Substitutions in a minibinder against a Faecalibacterium acetyltransferase

The target is an acetyltransferase from Faecalibacterium.

Target sequence: MEVLLHKVCGRPASRTMTLRAAGPEDAAAFYALQNEVRAAMPHPEQFVPDTLENIARCLKEDLCIGGWDGGRLGAYFILRYCGQDAHNYAAFMGIPREEWDGWANADSAIVHPGYRGNGLQRKLLEAALARLRPGIVGIGATVSPENQYSLNNALASGFEIVCRREMYGGYDRYLLAKRL

Starting binder sequence: SEVEEYAEKFAEAIRQGDLAEALELVWKMLRKGFTEEELEEVARRLSPKQAEAFRELLESTKRRGYTAEKFRRKN

Structure prediction before any mutation:
């Protein structure tokens, strides 16, 4: 999947980013991008990074999409096939446990600030859905009620708010569902 | 004690079949900085079956990095 980049680092652009399935060979690039994005945040201490080991596991076991601007990784998305694991967002939405295998987590979307404004979060999701394992009937996501940007993007992508509850040891979250 | 309190809450969540609440309690313990000794004491206060569930959730959370990952989304 190709995505037109009309703006990069605040400057007009007219080139494409390639969205493709990522594999274990991309682990170092994913990890580096996560760390670069965290370092650029106003409050990086509020962003606890994923370990290289966990990223590598996701790249092997889950559906991961990378966005490449030539040789530069500018964005990525991780969709986790949680199955019967309690970390499946289906558990938090009251979905019966026998149905959890049909639900995957929209777990991480990382977009480098220089690539923002190109609709990459939505396009990454589209690329993932095109490659989705058979038998998935729904995608779960979480969004802070205070994160209007992420909430609006999720709603525009066909997610609906299912409930609001405490998660991650005390954080207020919307649970969102996209049924397929 | 806080260890006793969390063990009782976890046991109740498991009895009710509320795995989401059980996991939330594990996240709270990790964020509060429970030591490995305190986490093991929680497990010892549970029935064998509840303790197995507790250890599985704890290990899965640590292995998947879920507590660390969830802080990434506060933007």
């Amino acid at each position: 999947m190709e995505v037109l980049l009309h703006k990069v680092c605040g400057r007009p652009a007219s080139r494409t980013m390639t969205l493709r399935a990522a594999g274990p060979e991309d682990a170092a690039a994913f990890y580096a991008l996560q760390n670069e994005v965290r370092a650029a945040m106003p409050h990086p201490e509020q962003f606890v990074p994923d370990t290289l080991e966990n990223i590598a596991r996701c790249l092997k076991e889950d559906l991961c999409i990378g966005g490449w601007d030539g040789g530069r990784l500018g964005a990525y998305f991780i969709l986790r096939y949680c199955g019967q694991d309690a970390h499946n967002y289906a558990a938090f939405m009251g979905i019966p446990r026998e149905e959890w295998d049909g639900w995957a987590n929209a777990d991480s979307a990382i977009v480098h600030p220089g690539y923002r404004g190109n609709g990459l979060q939505r396009k990454l999701l589209e690329a993932a859905l095109a490659r989705l394992r058979p038998g998935i009937v729904g995608i779960g996501a979480t969004v802070s009620p205070e994160n209007q940007y992420s909430l609006n993007n999720a709603l525009a992508s066909g997610f609906e708010i299912v409930c609001r509850r405490e998660m991650y040891g005390g954080y207020d979250r919307y649970l969102l569902a996209k049924r397929l | 004690s806080e260890v006793e309190e969390y063990a009782e809450k976890f046991a109740e969540a498991i009895r009710q079949g509320d795995l989401a609440e059980a996991l939330e309690l594990v996240w709270k313990m990790l964020r509060k900085g429970f030591t490995e000794e305190e986490l093991e004491e929680v497990a010892r206060r549970l029935s064998p079956k509840q303790a197995e569930a507790f250890r599985e959730l704890l290990e899965s959370t640590k292995r998947r990095g879920y507590t660390a990952e969830k802080f990434r989304r506060k933007n």

Every structure and every effect described here is computed rather than measured.

1. The binder's Ala20, in helix 2, rests against the target's Ala91 and Phe92. Suppose we put glutamate in place of Ala20. Would we expect an upgrade for binding? Prediction: No, a large downgrade. Glutamate keeps the contact with target Phe92 and forms a salt bridge with Arg165, but the binder shifts, and its Leu19 and Glu24 lose some of their contacts. A long, charged side chain probably fits poorly where a methyl group sat. The starting sequence remains our working design.

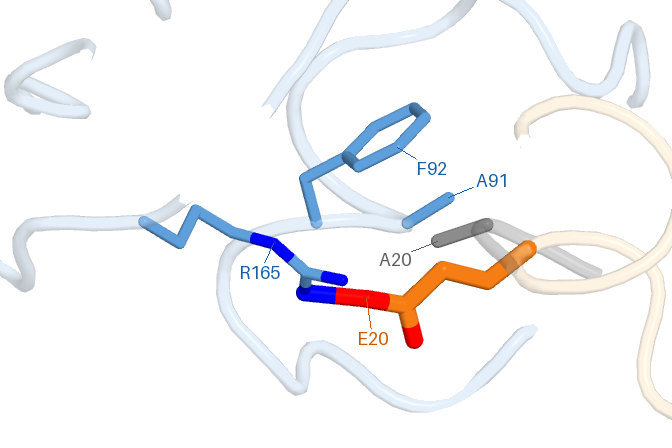
Glutamate (orange) in place of the binder's Ala20 (gray), with target Ala91, Phe92 and Arg165 in blue. Throughout, dashed lines are the polar contacts of just the one model drawn; the discussion ignores those that don't recur across predictions.

2. One turn along, the binder's Leu23 nestles against target Ala86, His87 and Phe92. Is tyrosine in place of Leu23 a neutral change for predicted binding? Prediction: No, it is highly detrimental. Tyrosine keeps those neighbors and adds a hydrogen bond to target His87, yet the binder moves and its Trp27 comes away from target Phe92 and Met167. The ring seems to be a poor shape for this spot, and Leu23 stays.

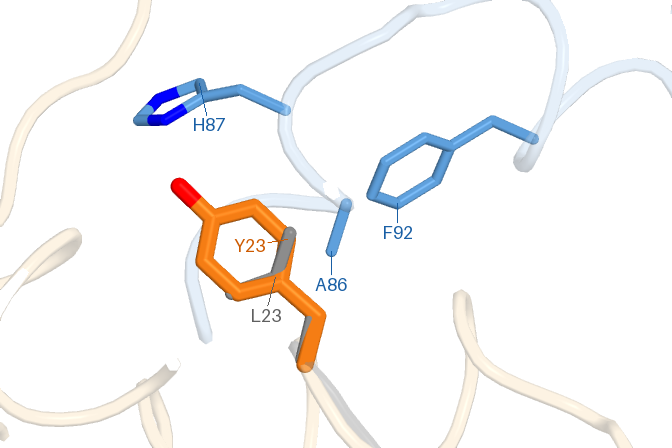
Tyrosine in place of Leu23, with target Ala86, His87 and Phe92.

3. The binder's Arg31 lies against target Gly169 and Tyr171, hydrogen bonding to the latter, while its Arg63 touches target Arg57 and makes a backbone hydrogen bond there. With leucine in place of Arg31 and tyrosine in place of Arg63, do we lose affinity? Prediction: Yes, computed affinity falls. Leu31 reaches only target Gly169, and Tyr63 just grazes target Asn54. The missing hydrogen bonds may be responsible, but we cannot divide the blame between the substitutions. Both arginines stay.

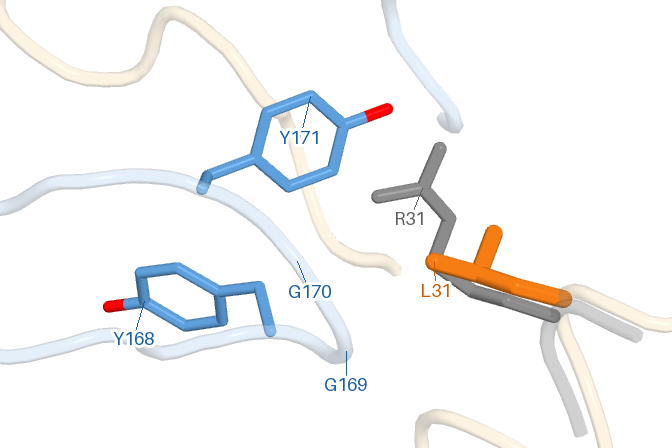
Leucine in place of Arg31, with the target's Tyr168 through Tyr171.

4. The binder's Glu24 sits against target Glu166, Met167 and Gly169 and hydrogen bonds to the backbone of Tyr168, Gly169 and Gly170. Would tyrosine in place of Glu24 hurt how this binder sticks? Prediction: Yes, it is expected to hurt badly. Tyrosine trades those backbone bonds for a hydrogen bond to target Glu166. The binder shifts, its Trp27 leaves target Phe92 and Met167, and its Lys28 loses a salt bridge to target Glu166. The bulky ring plausibly pushes its neighbors out of place, and we keep Glu24.

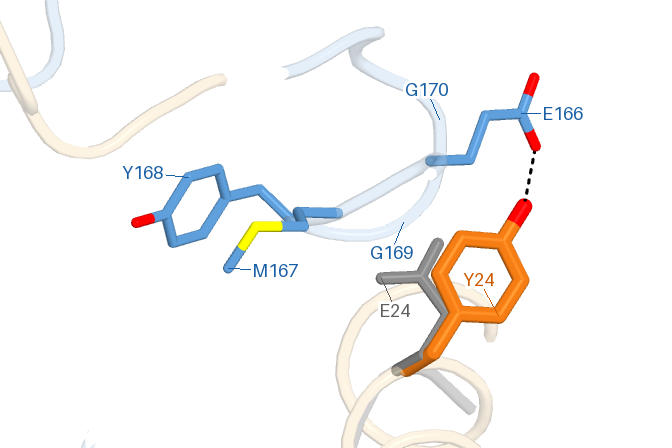
Tyrosine in place of Glu24, with the target's Glu166 through Gly170.

5. In helix 4, the binder's Arg64 has a salt bridge with target Asp85 and a backbone hydrogen bond to Asn54, and lies near the target's Arg57 and Arg80. Where does tyrosine in place of Arg64 belong: stronger binder, weaker binder, or no change? Prediction: A stronger binder, as modelled. The pose adjusts, and the ring settles against target Arg80, Cys82, Asp85 and His87. It likely relieves repulsion between positive charges while offering a broad surface for packing. This variant becomes the working design.

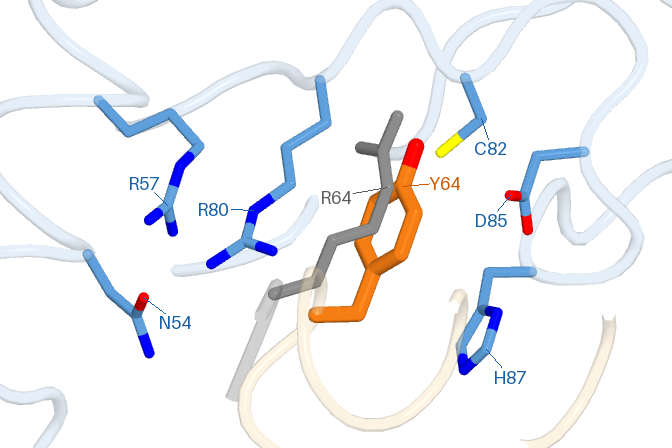
Tyrosine in place of Arg64, with target Arg57, Arg80, Cys82, Asp85 and His87.

6. The binder's Glu24 still bonds to the target backbone from Tyr168 to Gly170, close to the like charge of Glu166. Suppose we try isoleucine in place of Glu24. Is that an upgrade for predicted binding? Prediction: No, more of a wash. Isoleucine gives up those bonds and leans on target Phe92, while binder Lys28 slips off target Gly169. Hydrophobic contact and reduced repulsion may offset the loss, so the backbone bonds appear replaceable. The working design keeps Glu24.

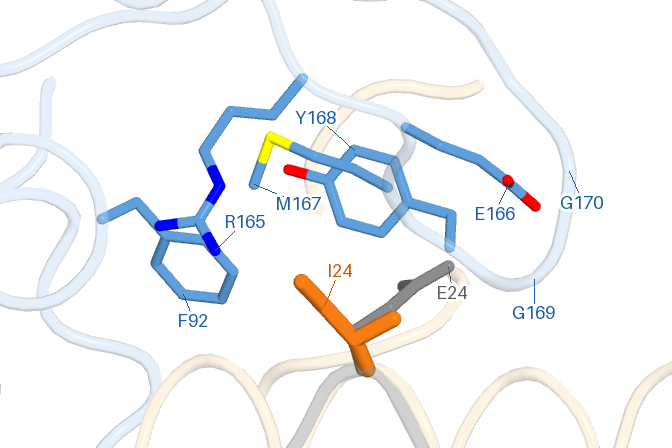
Isoleucine in place of Glu24, with target Phe92 and Arg165 through Gly170.

7. The binder's Tyr64 spans target Arg80, Cys82, Asp85 and His87. Is leucine in place of Tyr64 neutral as far as modelled binding goes? Prediction: No, it is strongly detrimental. Leucine touches only target His87, and the binder changes position. Since leucine is also uncharged, removing the original arginine's charge is apparently not enough, and the reach of the ring probably matters. Tyr64 stays.

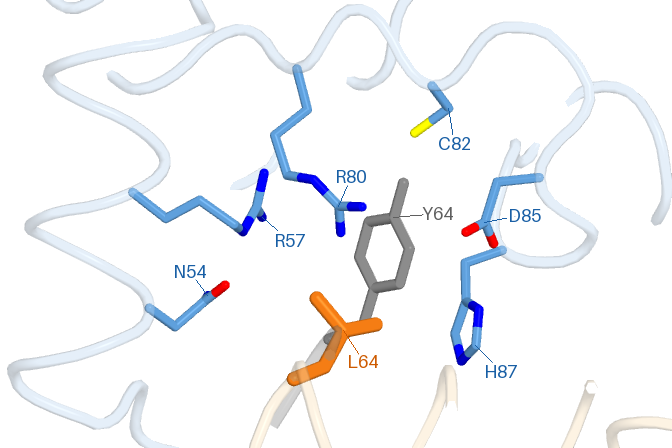
Leucine in place of Tyr64, with target Arg80, Cys82, Asp85 and His87.

8. The binder's Glu21, in helix 2, only brushes target Arg165. If we put arginine in place of Glu21, do we lose affinity? Prediction: No, computed affinity is about the same. Arginine makes an equally faint contact with target Arg165, which suggests that this position is too peripheral for even a charge reversal to matter. The substitution is not carried forward.

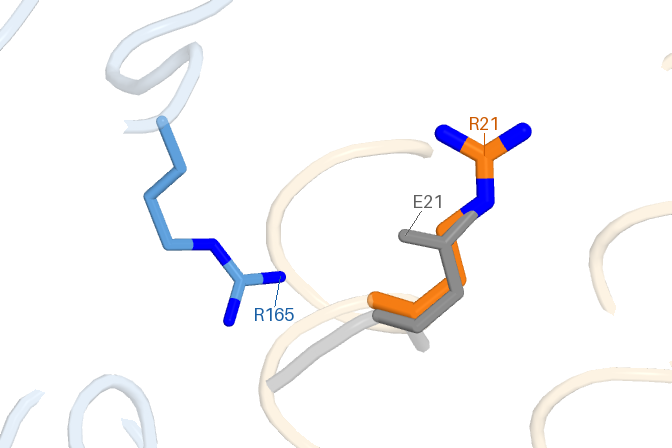
Arginine in place of Glu21, with target Arg165.

9. Near the binder's C terminus, Phe71 rests on target Tyr168, and binder Asn75 makes a backbone hydrogen bond to target Ser150. Would glutamate in place of Phe71, together with leucine in place of Asn75, hurt binding? Prediction: Yes, it is expected to hurt. In a shifted pose, Glu71 meets target Val143 and bonds to the backbone of Ser144, while Leu75 skims target Arg116 and Tyr149. Losing the aromatic contact could explain the drop, though either substitution may contribute. Neither is kept.

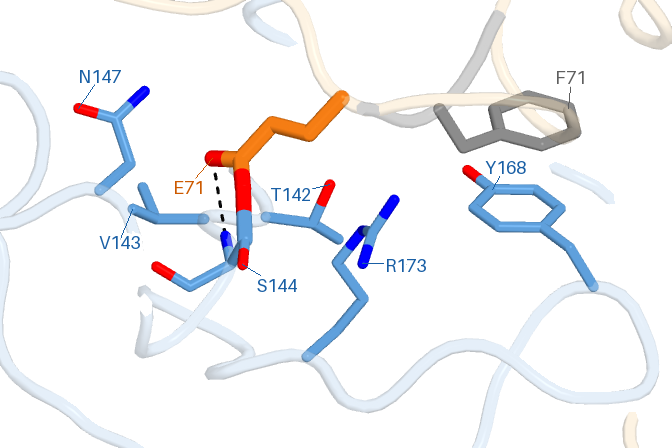
Glutamate in place of Phe71, with target Val143, Ser144 and Tyr168.

10. With Tyr64 now in the binder, consider again its Glu24, which lies along the target from Glu166 to Gly170. Which bin takes tyrosine in place of Glu24 here: stronger, weaker, or no change? Prediction: A much weaker binder is expected. Tyrosine again hydrogen bonds to target Glu166, and binder Lys28 again loses its salt bridge. Binder Arg31 also loses a bond to the backbone of target Gly169. Because isoleucine is tolerated, bulk is a likelier culprit than the missing carboxylate. Glu24 remains.

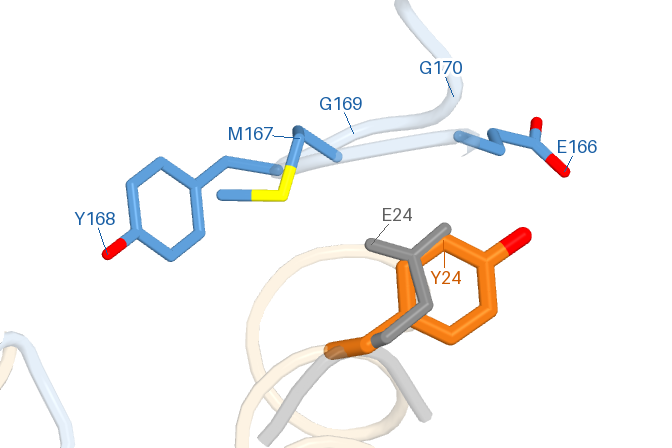
Tyrosine in place of Glu24, with target Glu166, Met167, Tyr168, Gly169 and Gly170.

11. In helix 5, the binder's Glu69 makes glancing contact with target Phe47, Val48 and Tyr171. Suppose we use serine in place of Glu69. Would predicted binding get an upgrade? Prediction: No, it comes out about even. Serine sits against target Phe47, while binder Arg31 loses its hydrogen bond to target Tyr171. These changes may cancel, or both may matter little. The working design is unchanged.

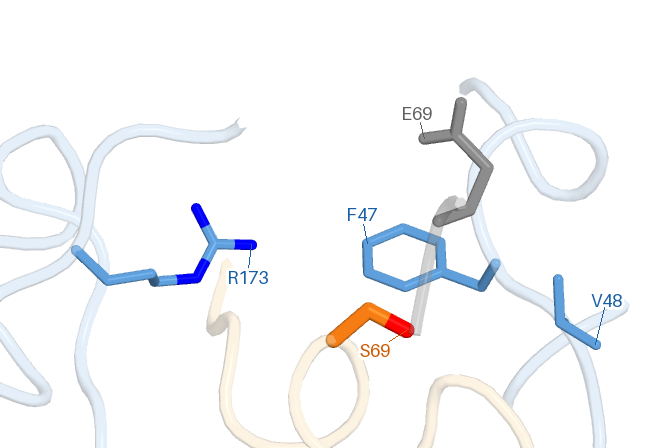
Serine in place of Glu69, with target Phe47, Val48 and Arg173 and the old binder laid onto the new pose.

12. The binder's Arg72 lies against target Tyr171 and hydrogen bonds to it. Is phenylalanine in place of Arg72 neutral for computed binding? Prediction: Yes, roughly neutral. The pose changes, and the ring finds target Ile110. This end of the binder seems able to exchange one contact for another with little net effect. We keep Arg72.

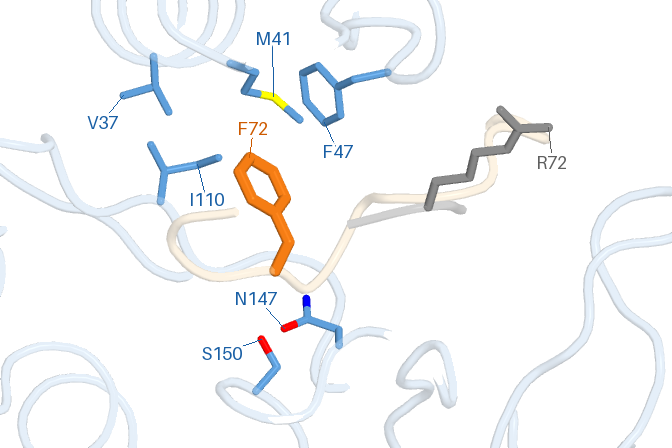
Phenylalanine in place of Arg72, with target Val37, Met41, Phe47 and Ile110 and the old binder overlaid on the new pose.

13. Return to the binder's Leu23, seated against target Ala86, His87 and Phe92. With glutamine in place of Leu23, do we lose affinity? Prediction: Yes, modelled affinity drops. Glutamine still touches target Ala86 and Phe92, but replaces the packing against His87 with a hydrogen bond. A polar amide probably suits this largely hydrophobic patch less well than leucine, which stays.

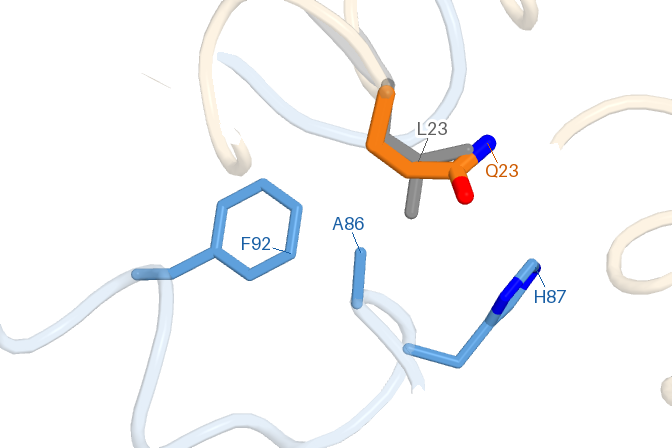
Glutamine in place of Leu23, with target Ala86, His87 and Phe92.

14. The binder's Ser60 hydrogen bonds to target Asp85 and His87, and its Tyr64 covers both, along with target Arg80 and Cys82. Would asparagine in place of Ser60, plus phenylalanine in place of Tyr64, hurt the binder's grip? Prediction: Yes, it is expected to hurt a great deal. Asn60 touches target Asp85 without either hydrogen bond. Phe64 meets target Arg57, Arg80 and His87 but leaves Cys82 and Asp85. One or both hydroxyl groups may be important, and this variant cannot say which. We keep neither substitution.

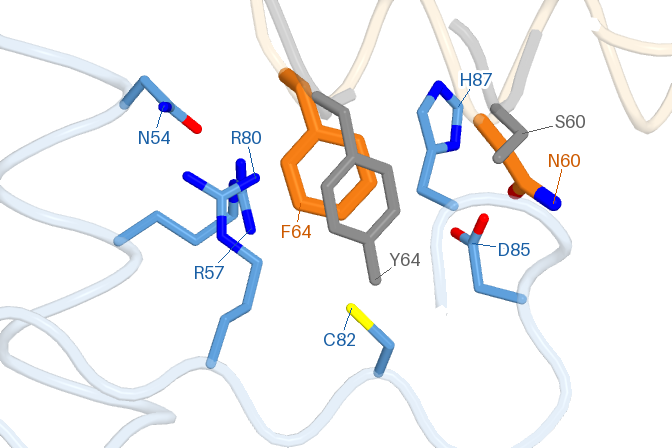
Asparagine in place of Ser60 and phenylalanine in place of Tyr64, with target Arg57, Arg80, Cys82, Asp85 and His87.

15. Now take isoleucine in place of Leu23, the binder residue facing target Ala86, His87 and Phe92. Do we sort it as stronger, weaker, or no change? Prediction: A far weaker binder, as computed. Isoleucine has the same partners, and binder Leu19 even gains a contact with target Ala86, so the contacts do not explain the result. Branching nearer the backbone might suit the helix or the patch less well. Leu23 is retained.

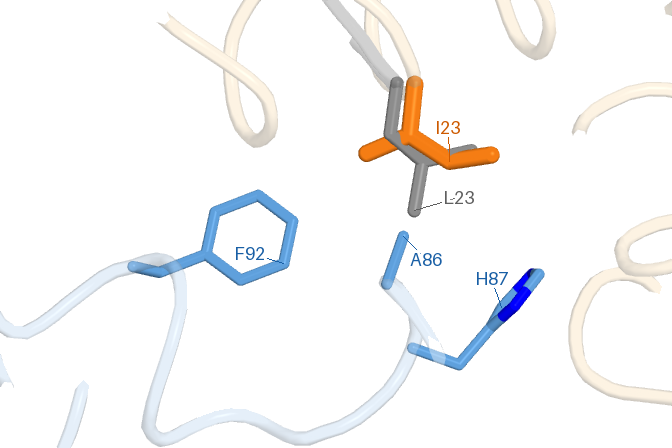
Isoleucine in place of Leu23, with target Ala86, His87 and Phe92.

16. In the binder's tail, Lys74 scarcely reaches target Asn147 and Ser150. Suppose we put methionine in place of Lys74. Would we expect an upgrade for binding? Prediction: Yes, an upgrade. Methionine makes no consistent contact with the target, so there is no direct interaction to credit. Removing a charge may change how the tail settles, but that is a guess. Met74 joins Tyr64 in the working design.

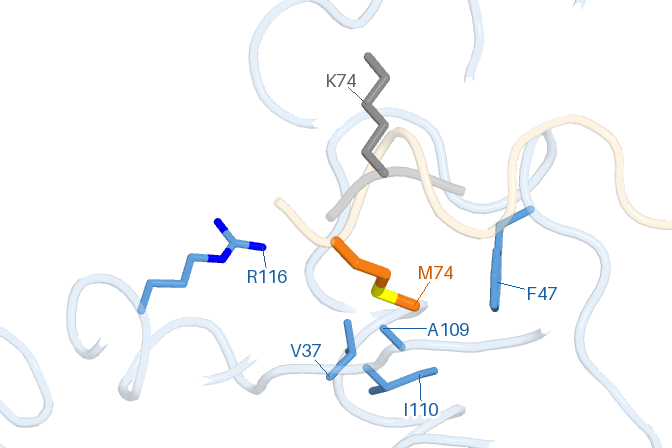
Methionine in place of Lys74, with target Val37, Phe47, Ile110 and Arg116 and the old binder laid onto the new pose.

17. In this working design, neither Lys49 nor Phe71 holds a lasting contact with the target. Is glutamate in place of Lys49, with leucine in place of Phe71, neutral for predicted binding? Prediction: No, it is beneficial. Glu49 finds no regular partner, while Leu71 lies against target Tyr168 and makes a backbone hydrogen bond to Tyr171. Binder Met74 gains a backbone bond to target Arg173, and binder Asn75 meets target Tyr171. A better seated tail is a plausible reason, although neither substitution is tested alone. Both enter the working design.

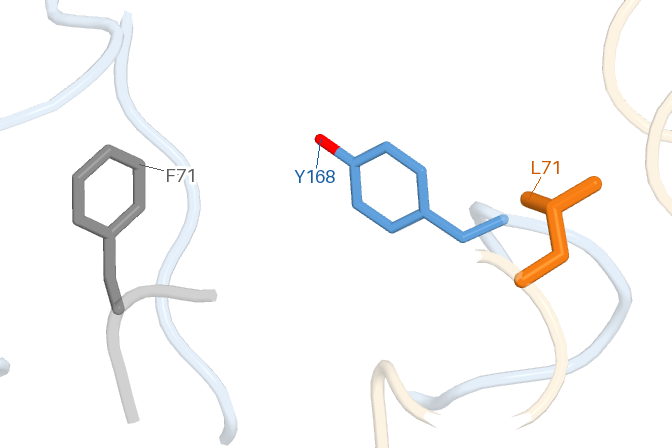
Leucine in place of Phe71, with target Tyr168 and the old binder overlaid on the new pose.

18. The binder's Tyr66, in the loop between helices 4 and 5, touches both His87 and Tyr168 of the target. If we put glutamate in place of Tyr66, do we lose affinity? Prediction: Yes, computed affinity falls sharply. Glutamate contacts target Tyr171 instead, and the binder shifts, drawing its Glu24 away from target Glu166 and Gly169. New contacts, including a hydrogen bond from binder Trp27 to target His87, do not compensate. The ring probably steadies the pose by bridging two target loops. Tyr66 stays.

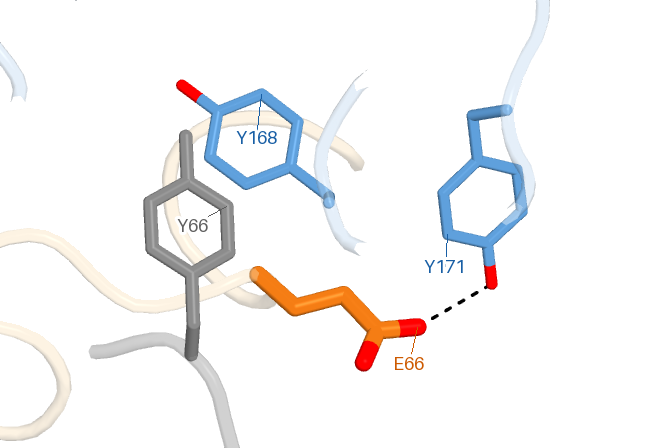
Glutamate in place of Tyr66, with target Tyr168 and Tyr171.

The best design overall is variant 17, which is predicted to bind far better than the starting sequence. It carries glutamate in place of Lys49, tyrosine in place of Arg64, leucine in place of Phe71 and methionine in place of Lys74.

Final binder sequence: SEVEEYAEKFAEAIRQGDLAEALELVWKMLRKGFTEEELEEVARRLSPEQAEAFRELLESTKRYGYTAEKLRRMN

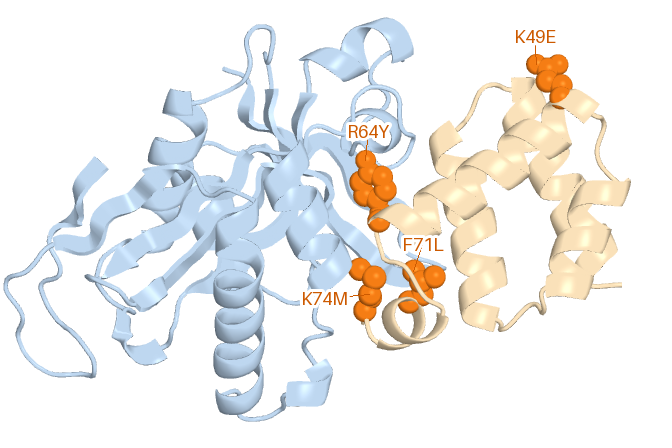
The whole final complex, with the target in pale blue, the binder in pale orange and the side chains that differ from the start as orange spheres.

So what does this target want from a binder? Along binder helix 2, the predictions favor a close fit to the surface around target Phe92: a small residue at position 20, and leucine at 23 over aromatic, polar or beta-branched alternatives. Binder position 24 accepts glutamate or isoleucine, but tyrosine is best avoided. The binder's Trp27, Lys28 and Arg31 hold the target stretch from Glu166 to Tyr171, though none is varied alone.

Farther along the binder, the predictions favor tyrosine at 64 over arginine or leucine, with Ser60 beside it hydrogen bonding to target Asp85 and His87. They also favor tyrosine over glutamate at binder position 66, between target His87 and Tyr168. The binder's C-terminal end does best with hydrophobic Leu71 and Met74, both against target Tyr168 in the final model, while binder positions 21, 69 and 72 tolerate the substitutions tried. Above all, the predictions favor preserving the fit of the central side chains over adding a salt bridge or hydrogen bond that disturbs it.